# Mutations in a nanobody against a DUF4352 protein

The target was a DUF4352 domain-containing protein from Blastococcus mobilis.

Target sequence: MRRQALVTAVAALLLAGCGNDDGDAGTSPGAAASASDECVGYGCSDEQDADLLKREAEAYTASVTEPEGNFVEFPDGLKVTIVSLAVPDPEVFRQQADGEQPLVLTTRWENTSAEPIEFADYDTTNARLLSGPNGFQADHYAVGGPDTELPARLVPGTTFDYKIYYSVPDPSELELVFNPNPEVYLDFTFTDVETLL

Starting nanobody sequence: QVQLQESGGGLVQPGGSLRLSCAASGSISSLNTVGWYRQPPGKQREWVATITRKGTPLYADSVKGRFAISRDNAKNTVYLQMNDLKPEDTAVYYCNARLGKVRSWGQGTQVTVSS

A model of the two together, with the target as the first chain:
């Protein structure tokens, strides 16, 4: 499940676990209610709890090695696909920190909704590439060139590519925490990103 | 979990060459990465080179152009060819393999570059 926030509709189902009466011994409504109906939240069996946790995890993270693991679709219909990760052309990217590897991430942004998406408050520096076993964040670099600026908006049914340049201290393990607008979205984490190289 | 064994370390003069090997107990073709780290005397371990599942070699800037990582999937072995060695390359070199959330480390092999 790569659609963010549709799993929070599952979280609303957690509240639905309140569907039973209290009763006497029912001082804890969750204990009795959850046994008979769609079970979300407290009072669920271990199997039902594990299933809920799996659905929530799938809403916020995916491995790029799995089918459909290379994109996220946000609730407003913004779909962002990880197209590639590559070593950039030296003529485009000449700076790097000592002991680090320059990488370029290409993303494809698509509006699957019926309404325009305005990018005035979007910040692509919130695409945080975590590197190595401890997940140290790679530095961003501003690079002039194609696909390095967000448009003002994305109209329905259209796409554009956006490139993000990083200086990576340890590319042996890469996770991308992606959230271009934290006031609107929750973080989505792509794992195993180094396998795209 | 894969077991790793490094070999090929030793004493070499500046400007010399060494080839390190990392033999794995199982298939390396499905691993996320296999690579080399080193720990210089009195310093923290640092990343040196990685080869990805697709076979892309990646290098720390300090070794780029002097070191070459490669692999032989049939022998389940990763190599680090080290050329034009310098005293600052003196370190214990560790092989590391990653599959998903699991990392495996070798025991390390000493490389000493001195006249």
């Amino acid at each position: 499940m790569r659609r963010q926030a549709l799993v929070t509709a599952v979280a609303a189902l957690l509240l639905a676990g309140c569907g039973n009466d209290d009763g006497d011994a029912g001082t804890s409504p969750g204990a009795a209610a959850s046994a008979s109906d769609e079970c979300v939240g407290y009072g669920c069996s271990d199997e039902q709890d594990a299933d809920l946790l799996k659905r929530e995890a799938e809403a916020y993270t995916a491995s790029v090695t799995e089918p459909e693991g290379n994109f996220v679709e946000f609730p407003d219909g913004l779909k962002v696909t990880i197209v590639s990760l590559a070593v950039p052309d030296p003529e485009v990217f000449r700076q790097q920190a000592d002991g680090e590897q320059p990488l370029v991430l290409t993303t494809r942004w698509e509006n699957t909704s019926a309404e325009p998406i305005e990018f005035a408050d979007y910040d692509t520096t919130n695409a945080r590439l975590l590197s190595g076993p401890n997940g140290f964040q790679a530095d961003h670099y501003a690079v002039g060139g194609p696909d390095t600026e967000l448009p003002a908006r994305l109209v329905p049914g259209t796409t554009f590519d956006y490139k993000i340049y990083y200086s990576v201290p340890d590319p042996s393990e890469l996770e991308l925490v992606f959230n271009p607008n934290p006031e609107v979205y929750l973080d989505f984490t792509f794992t195993d990103v180094e396998t795209l190289l | 979990q894969v077991q790793l064994q490094e070999s090929g370390g030793g004493l070499v003069q500046p400007g010399g060459s060494l080839r390190l090997s990392c033999a794995a107990s199982g298939s390396i073709s499905s691993l996320n990465t296999v690579g080399w780290y080193r720990q210089p005397p009195g310093k923290q371990r640092e990343w040196v080179a990685t080869i990805t599942r697709k076979g892309t070699p990646l290098y720390a800037d300090s070794v780029k152009g002097r070191f070459a990582i490669s692999r032989d999937n049939a022998k389940n072995t990763v190599y680090l060819q080290m050329n034009d060695l310098k005293p600052e390359d003196t370190a214990v070199y560790y092989c590391n393999a990653r599959l998903g959330k699991v990392r495996s480390w070798g025991q390390g092999t000493q490389v000493t570059v001195s006249s």

All structures and outcomes described here were computed, and none was measured.

## N32H

When N32H was made, the binder was predicted to bind the target far worse than the starting design, which served as the first reference. Asn32, in the binder's CDR1 loop, had formed hydrogen bonds with target Asp192 and Glu194 and rested against Thr195. The histidine variant could not be placed reliably on the target, so its contacts were unknown. An asparagine amide is a compact donor for carboxylates, and the bulkier imidazole ring may have been unable to reproduce its geometry. Asn32 was kept.

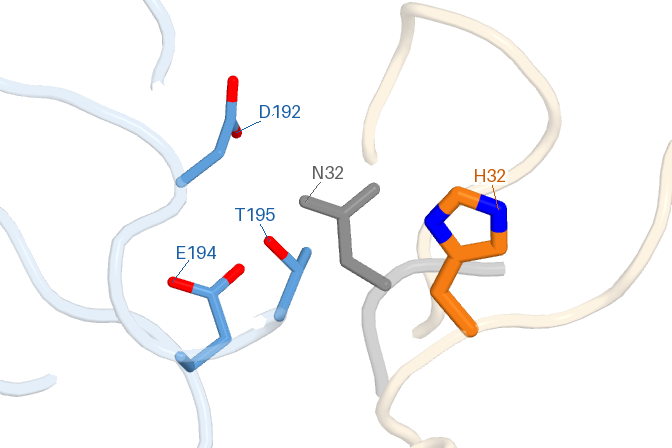
N32H is shown with the old side chain in gray, the new one in orange, and target Asp192, Glu194 and Thr195 in blue. These views use one predicted model apiece and draw its polar contacts as dashes; the text follows the consensus of the predictions, so the two can differ.

## L31F

With L31F, the modelled binder held the target more firmly, and this variant became the reference. Neither leucine nor phenylalanine made a persistent target contact from this CDR1 position. Elsewhere, binder Thr50 lost its packing against target Ser172, binder Lys54 its hydrogen bond to the backbone of target Leu196, and binder Arg98 its salt bridge with target Glu173. These changes did not explain the improvement.

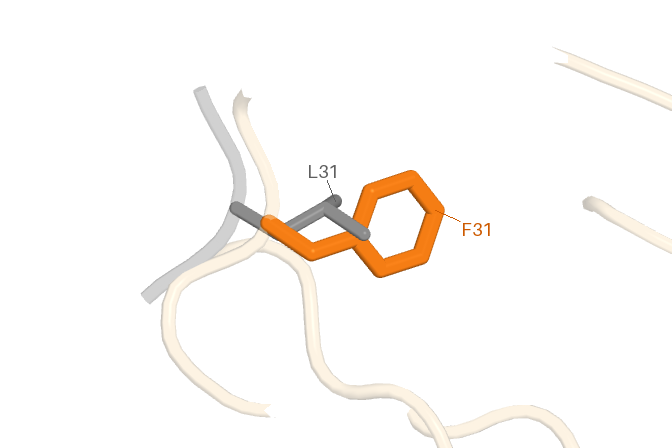
L31F is shown with no target residue near enough to be drawn.

## L58N

For L58N, predicted binding was far lower than for the reference. Leu58, in CDR2, had lain against target Gln101, Pro171 and Leu197, whereas the variant had no dependable binding arrangement. Asparagine is close to leucine in size but polar, and it was probably a poor partner for the hydrocarbon surfaces of the target's proline and leucine. The mutation was dropped.

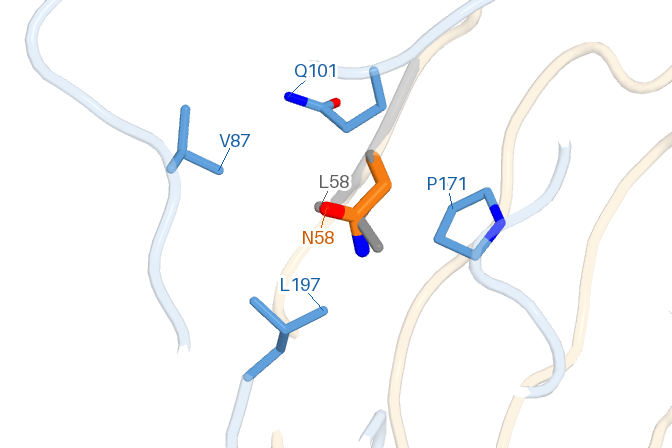
The L58N variant is laid onto the earlier design's pose beside target Val87, Gln101, Pro171 and Leu197.

## N32A

Variant N32A led to a large loss of predicted affinity. In the reference, binder Asn32 hydrogen-bonded to target Glu194, something the methyl group of alanine cannot do. The variant's position on the target was uncertain. Since a smaller residue had now failed as well as a larger one, crowding alone seemed an unlikely explanation, and the amide itself appeared to matter. The reference stood.

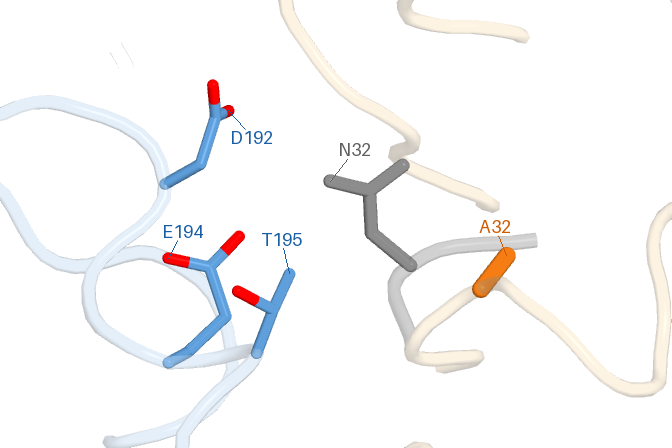
N32A is shown with target Asp192, Glu194 and Thr195.

## L58S

Carrying L58S, the nanobody was predicted to be a far weaker binder than the reference. No trustworthy complex emerged to show what became of the leucine's contacts with target Gln101, Pro171 and Leu197. Serine is both short and polar, so the result, like that for asparagine, suggested that this patch needed a substantial nonpolar surface to cover it. Serine was not adopted.

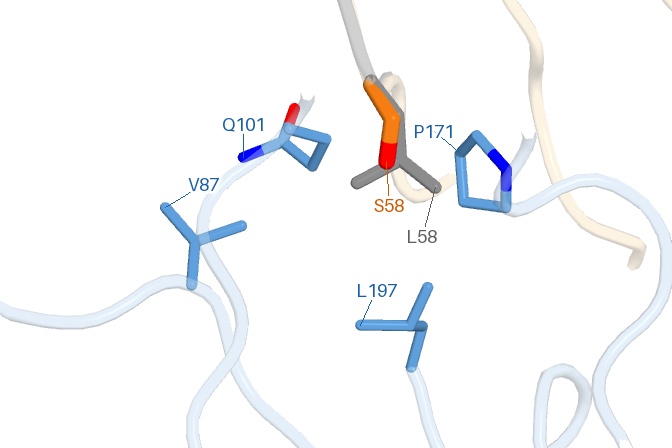
L58S is shown with target Val87, Gln101, Pro171 and Leu197.

## R103H

Once R103H was introduced, the binder was expected to bind far worse. Arg103, in CDR3, had packed against target Pro133, hydrogen-bonded to Ser172 and formed a salt bridge with Glu173. Histidine still touched Pro133, but it lost the bond to Ser172 and offered Glu173 a hydrogen bond in place of the ion pair.

The binder's other contacts also shifted. Thr50 regained target Ser172, and Lys54 and Thr56 bonded to the target backbone at Leu196 and Leu197, respectively. Binder Thr56 and Leu58 stopped packing against target Leu197, and the backbone of binder Tyr59 lost its hydrogen bond to target Gln101. Histidine is shorter than arginine and mostly uncharged at neutral pH, so lost charge and reach were plausible causes of the decline. Arg103 stayed.

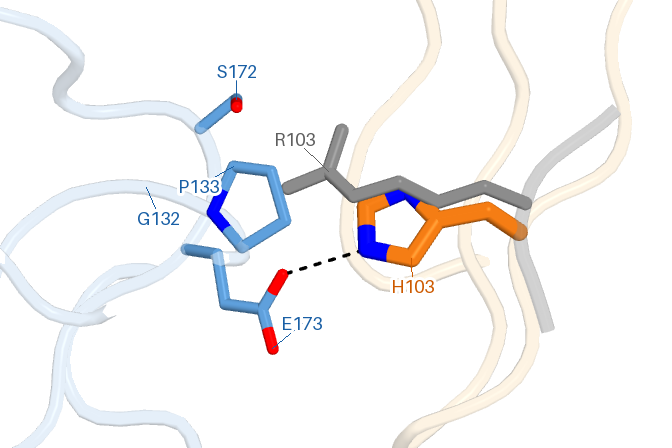
R103H is shown with target Gly132, Pro133, Ser172 and Glu173.

## R103E

With R103E, the binder's computed hold on the target was far less firm, and the mutation was discarded. The prediction did not settle on a credible complex. Reversing the charge would have removed the salt bridge with target Glu173 and set one carboxylate near another, which supported the inference that this position needed a positive side chain.

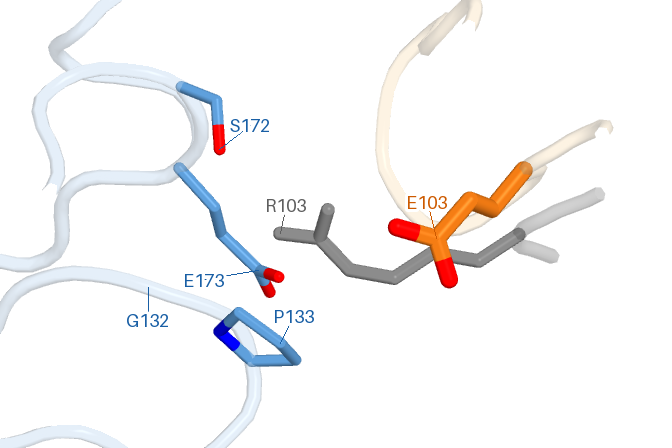
R103E is shown with target Gly132, Pro133, Ser172 and Glu173.

## R98K

For R98K, predicted binding was higher, and the reference became L31F+R98K. Arg98, in CDR3, had hydrogen-bonded to the backbone of target Ser172, packed against Glu173 and formed a salt bridge with Glu194. Lysine gave up the backbone bond, preserved the other contacts and added a salt bridge with target Asp192.

Binder Asn32 and Thr33 also came to rest against target Glu194, and binder Thr50 against target Ser172. Meanwhile, binder Thr56 and Leu58 lost their packing with target Leu197, and binder Tyr59 its backbone bond to target Gln101. Lysine's compact ammonium group may have fitted between the target's carboxylates better than a broad guanidinium, allowing CDR1 to approach more closely.

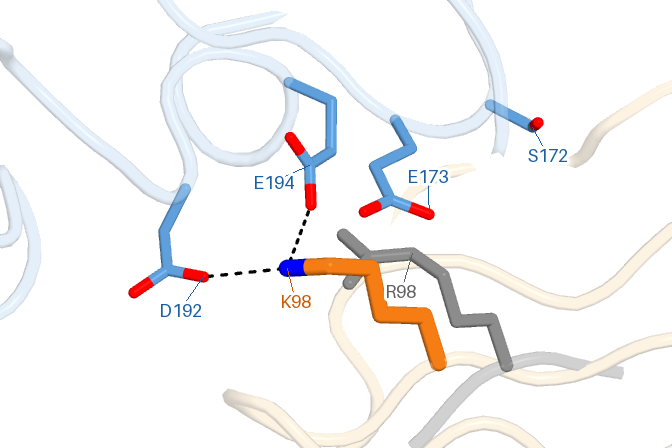
R98K is shown with target Ser172, Glu173, Asp192 and Glu194.

## R103H in the L31F+R98K background

Variant R103H gave a loss of predicted affinity against the new reference, though a less severe one than before. Here binder Arg103 had packed against target Glu173 and formed a salt bridge with it. Histidine touched target Pro133 and Glu173 and hydrogen-bonded to the latter. In both backgrounds, a hydrogen bond seemed an inadequate substitute for the ion pair, and arginine was again retained.

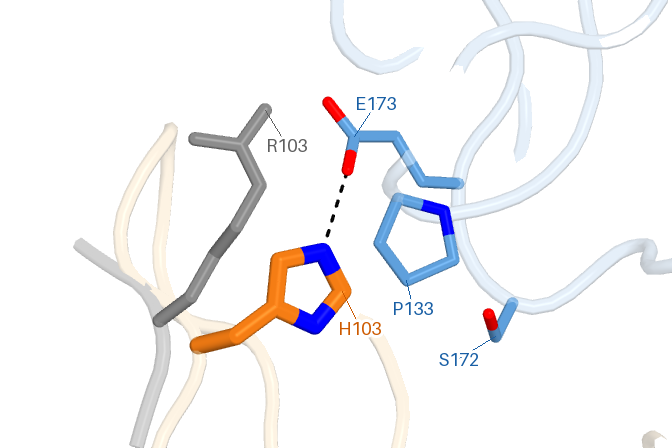
R103H is shown with target Pro133, Ser172 and Glu173.

## N32Y

Carrying N32Y, the nanobody was expected to be a far weaker binder than the reference. Binder Asn32 had by now been hydrogen-bonding to target Asp192 and Glu194 while packing against Glu194 and Thr195. The tyrosine variant yielded no reliable view of the interface. Tyrosine can donate a hydrogen bond, but from the far end of a large ring, probably out of register with these acids. The reference was unchanged.

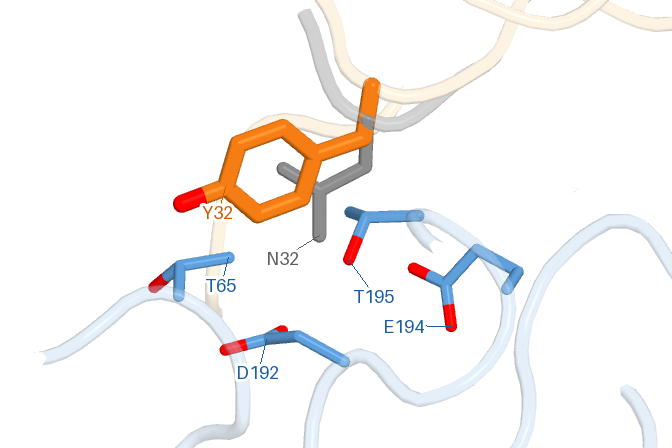
N32Y is shown with target Thr65, Asp192, Glu194 and Thr195.

## N32D

When N32D was made, the binder was predicted to bind far worse, and its placement became too uncertain to read contacts from. Aspartate has nearly the shape of asparagine, which made this a close comparison of chemistry. It replaced a neutral donor with a negative charge that target Asp192 and Glu194 would likely repel. Together with histidine, alanine and tyrosine, it suggested that position 32 required both compact size and the ability to donate hydrogen bonds. Asn32 remained.

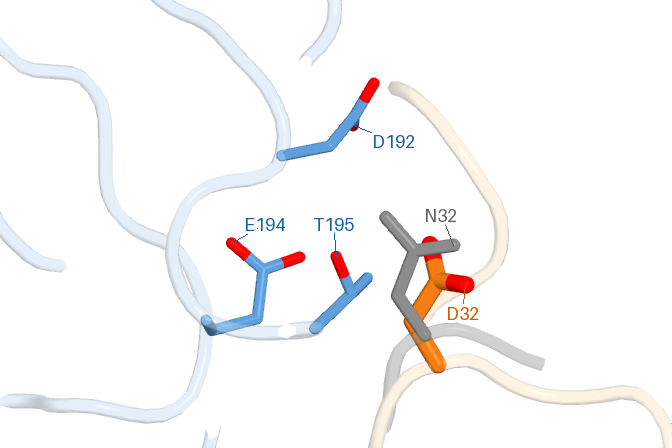
N32D is shown with target Asp192, Glu194 and Thr195.

## L58F

With L58F, the binder held the target more firmly in the prediction, and the reference became L31F+R98K+L58F. Since R98K, binder Leu58 had packed only against target Gln101 and Pro171. Phenylalanine maintained those contacts, recovered Leu197 and extended to Val87. The larger ring probably covered this mostly hydrophobic patch more completely, an interpretation that also fitted the poor results for asparagine and serine.

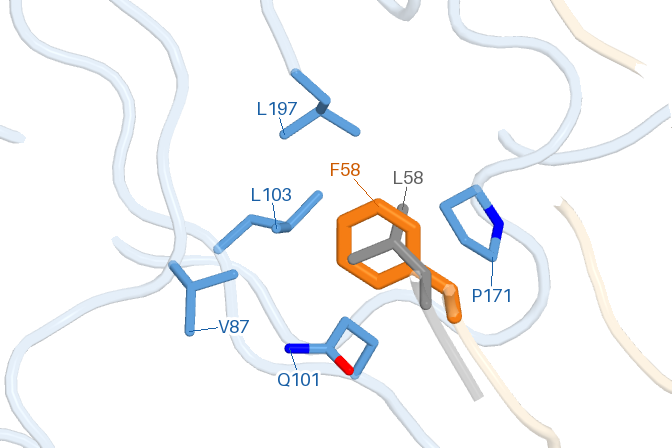
L58F is shown with target Val87, Gln101, Leu103, Pro171 and Leu197.

## R53I

For R53I, predicted binding was about steady. Arg53, in CDR2, had only grazed target Thr65 and Thr195. Isoleucine packed against Thr195, but neighboring binder Thr52 lost its packing with target Leu197. The changes may have offset each other, or this peripheral position may have contributed little. The mutation was not carried forward.

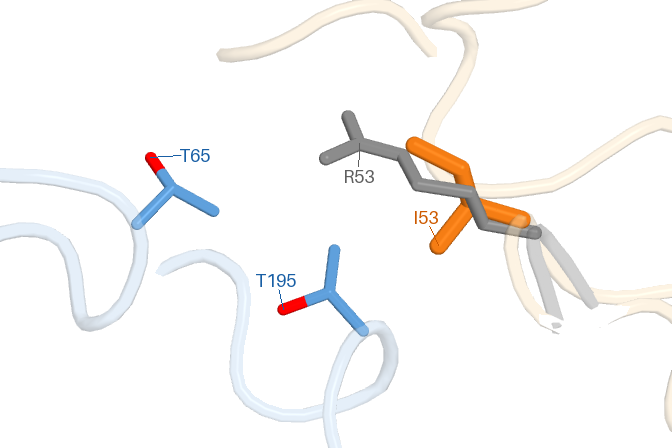
R53I is shown with target Thr65 and Thr195.

## T33S

Variant T33S brought a loss of predicted affinity. Thr33, in CDR1, had hydrogen-bonded to the backbone of target Ser172 and packed against Ser172 and Glu194. Serine preserved the interactions with Ser172 but no longer touched Glu194. The two side chains differ only by a methyl group, so that group probably supplied useful packing. Thr33 was kept.

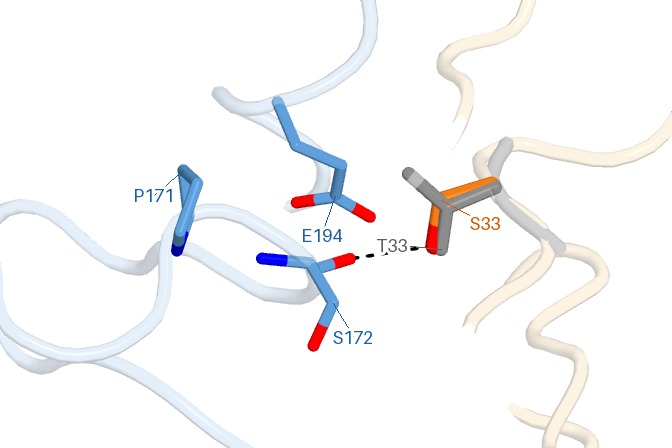
T33S is shown with target Pro171, Ser172 and Glu194.

## G100D

Carrying G100D, the nanobody was computed to be a far weaker binder than the reference. Both glycine and aspartate at this CDR3 position merely brushed target Asp192, so the contacts did not account for the loss. Repulsion from the acidic target surface was one possibility, since charges act without touching. Another was that the loop needed the backbone freedom of glycine. The mutation was rejected.

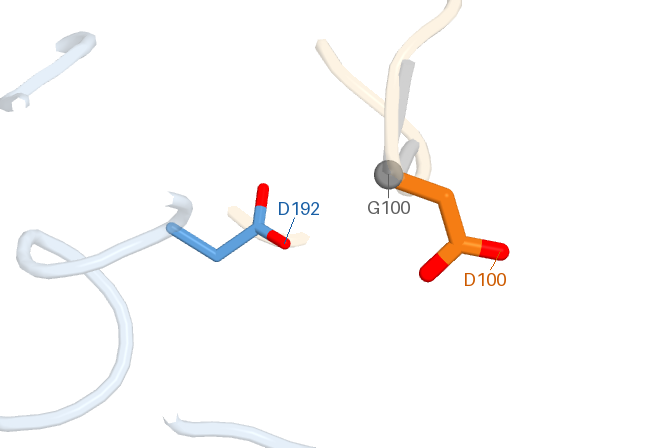
G100D is shown with target Asp192.

## The resulting design

The best design overall was L31F+R98K+L58F. It was predicted to bind far better than the starting nanobody, and its interface was modelled with confidence.

Final sequence: QVQLQESGGGLVQPGGSLRLSCAASGSISSFNTVGWYRQPPGKQREWVATITRKGTPFYADSVKGRFAISRDNAKNTVYLQMNDLKPEDTAVYYCNAKLGKVRSWGQGTQVTVSS

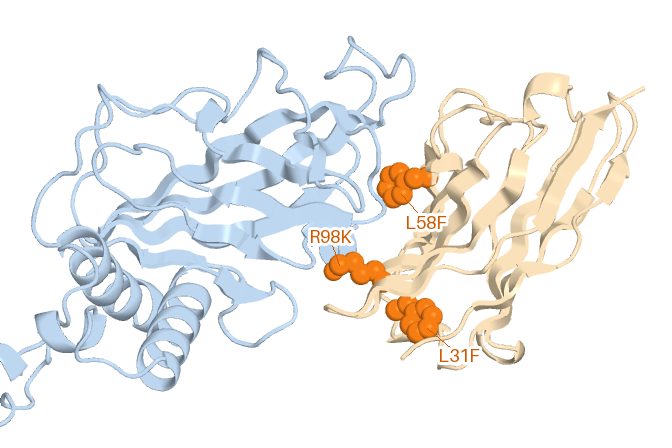
The whole final complex is shown with the target in pale blue, the binder in pale orange, and the side chains of L31F+R98K+L58F as orange spheres.

## What this target wanted from a binder

The predictions favored positive charges and neutral donors facing the target's acidic residues. Binder Lys98 paired with target Asp192 and Glu194 and did better than arginine, while binder Arg103 paired with target Glu173. In CDR1, Asn32 was preferred to every replacement tried, and Thr33 to serine. At binder position 58, the preference was for a large nonpolar side chain, with phenylalanine spanning target Val87, Gln101, Pro171 and Leu197. Binder Phe31 was also favored, for no reason evident from its contacts.

Other parts of the modelled interface went untested. Binder framework residues Tyr37 and Trp47 engaged the target stretch from Asp170 to Ser172, and binder Thr52 and Lys54 bonded to the target backbone at Leu197 and Leu196, respectively.

The predictions argued against acidic residues at binder positions 32, 100 and 103, small polar residues at 58, and giving up the amide at 32, the methyl group at 33 or the positive charge at 103.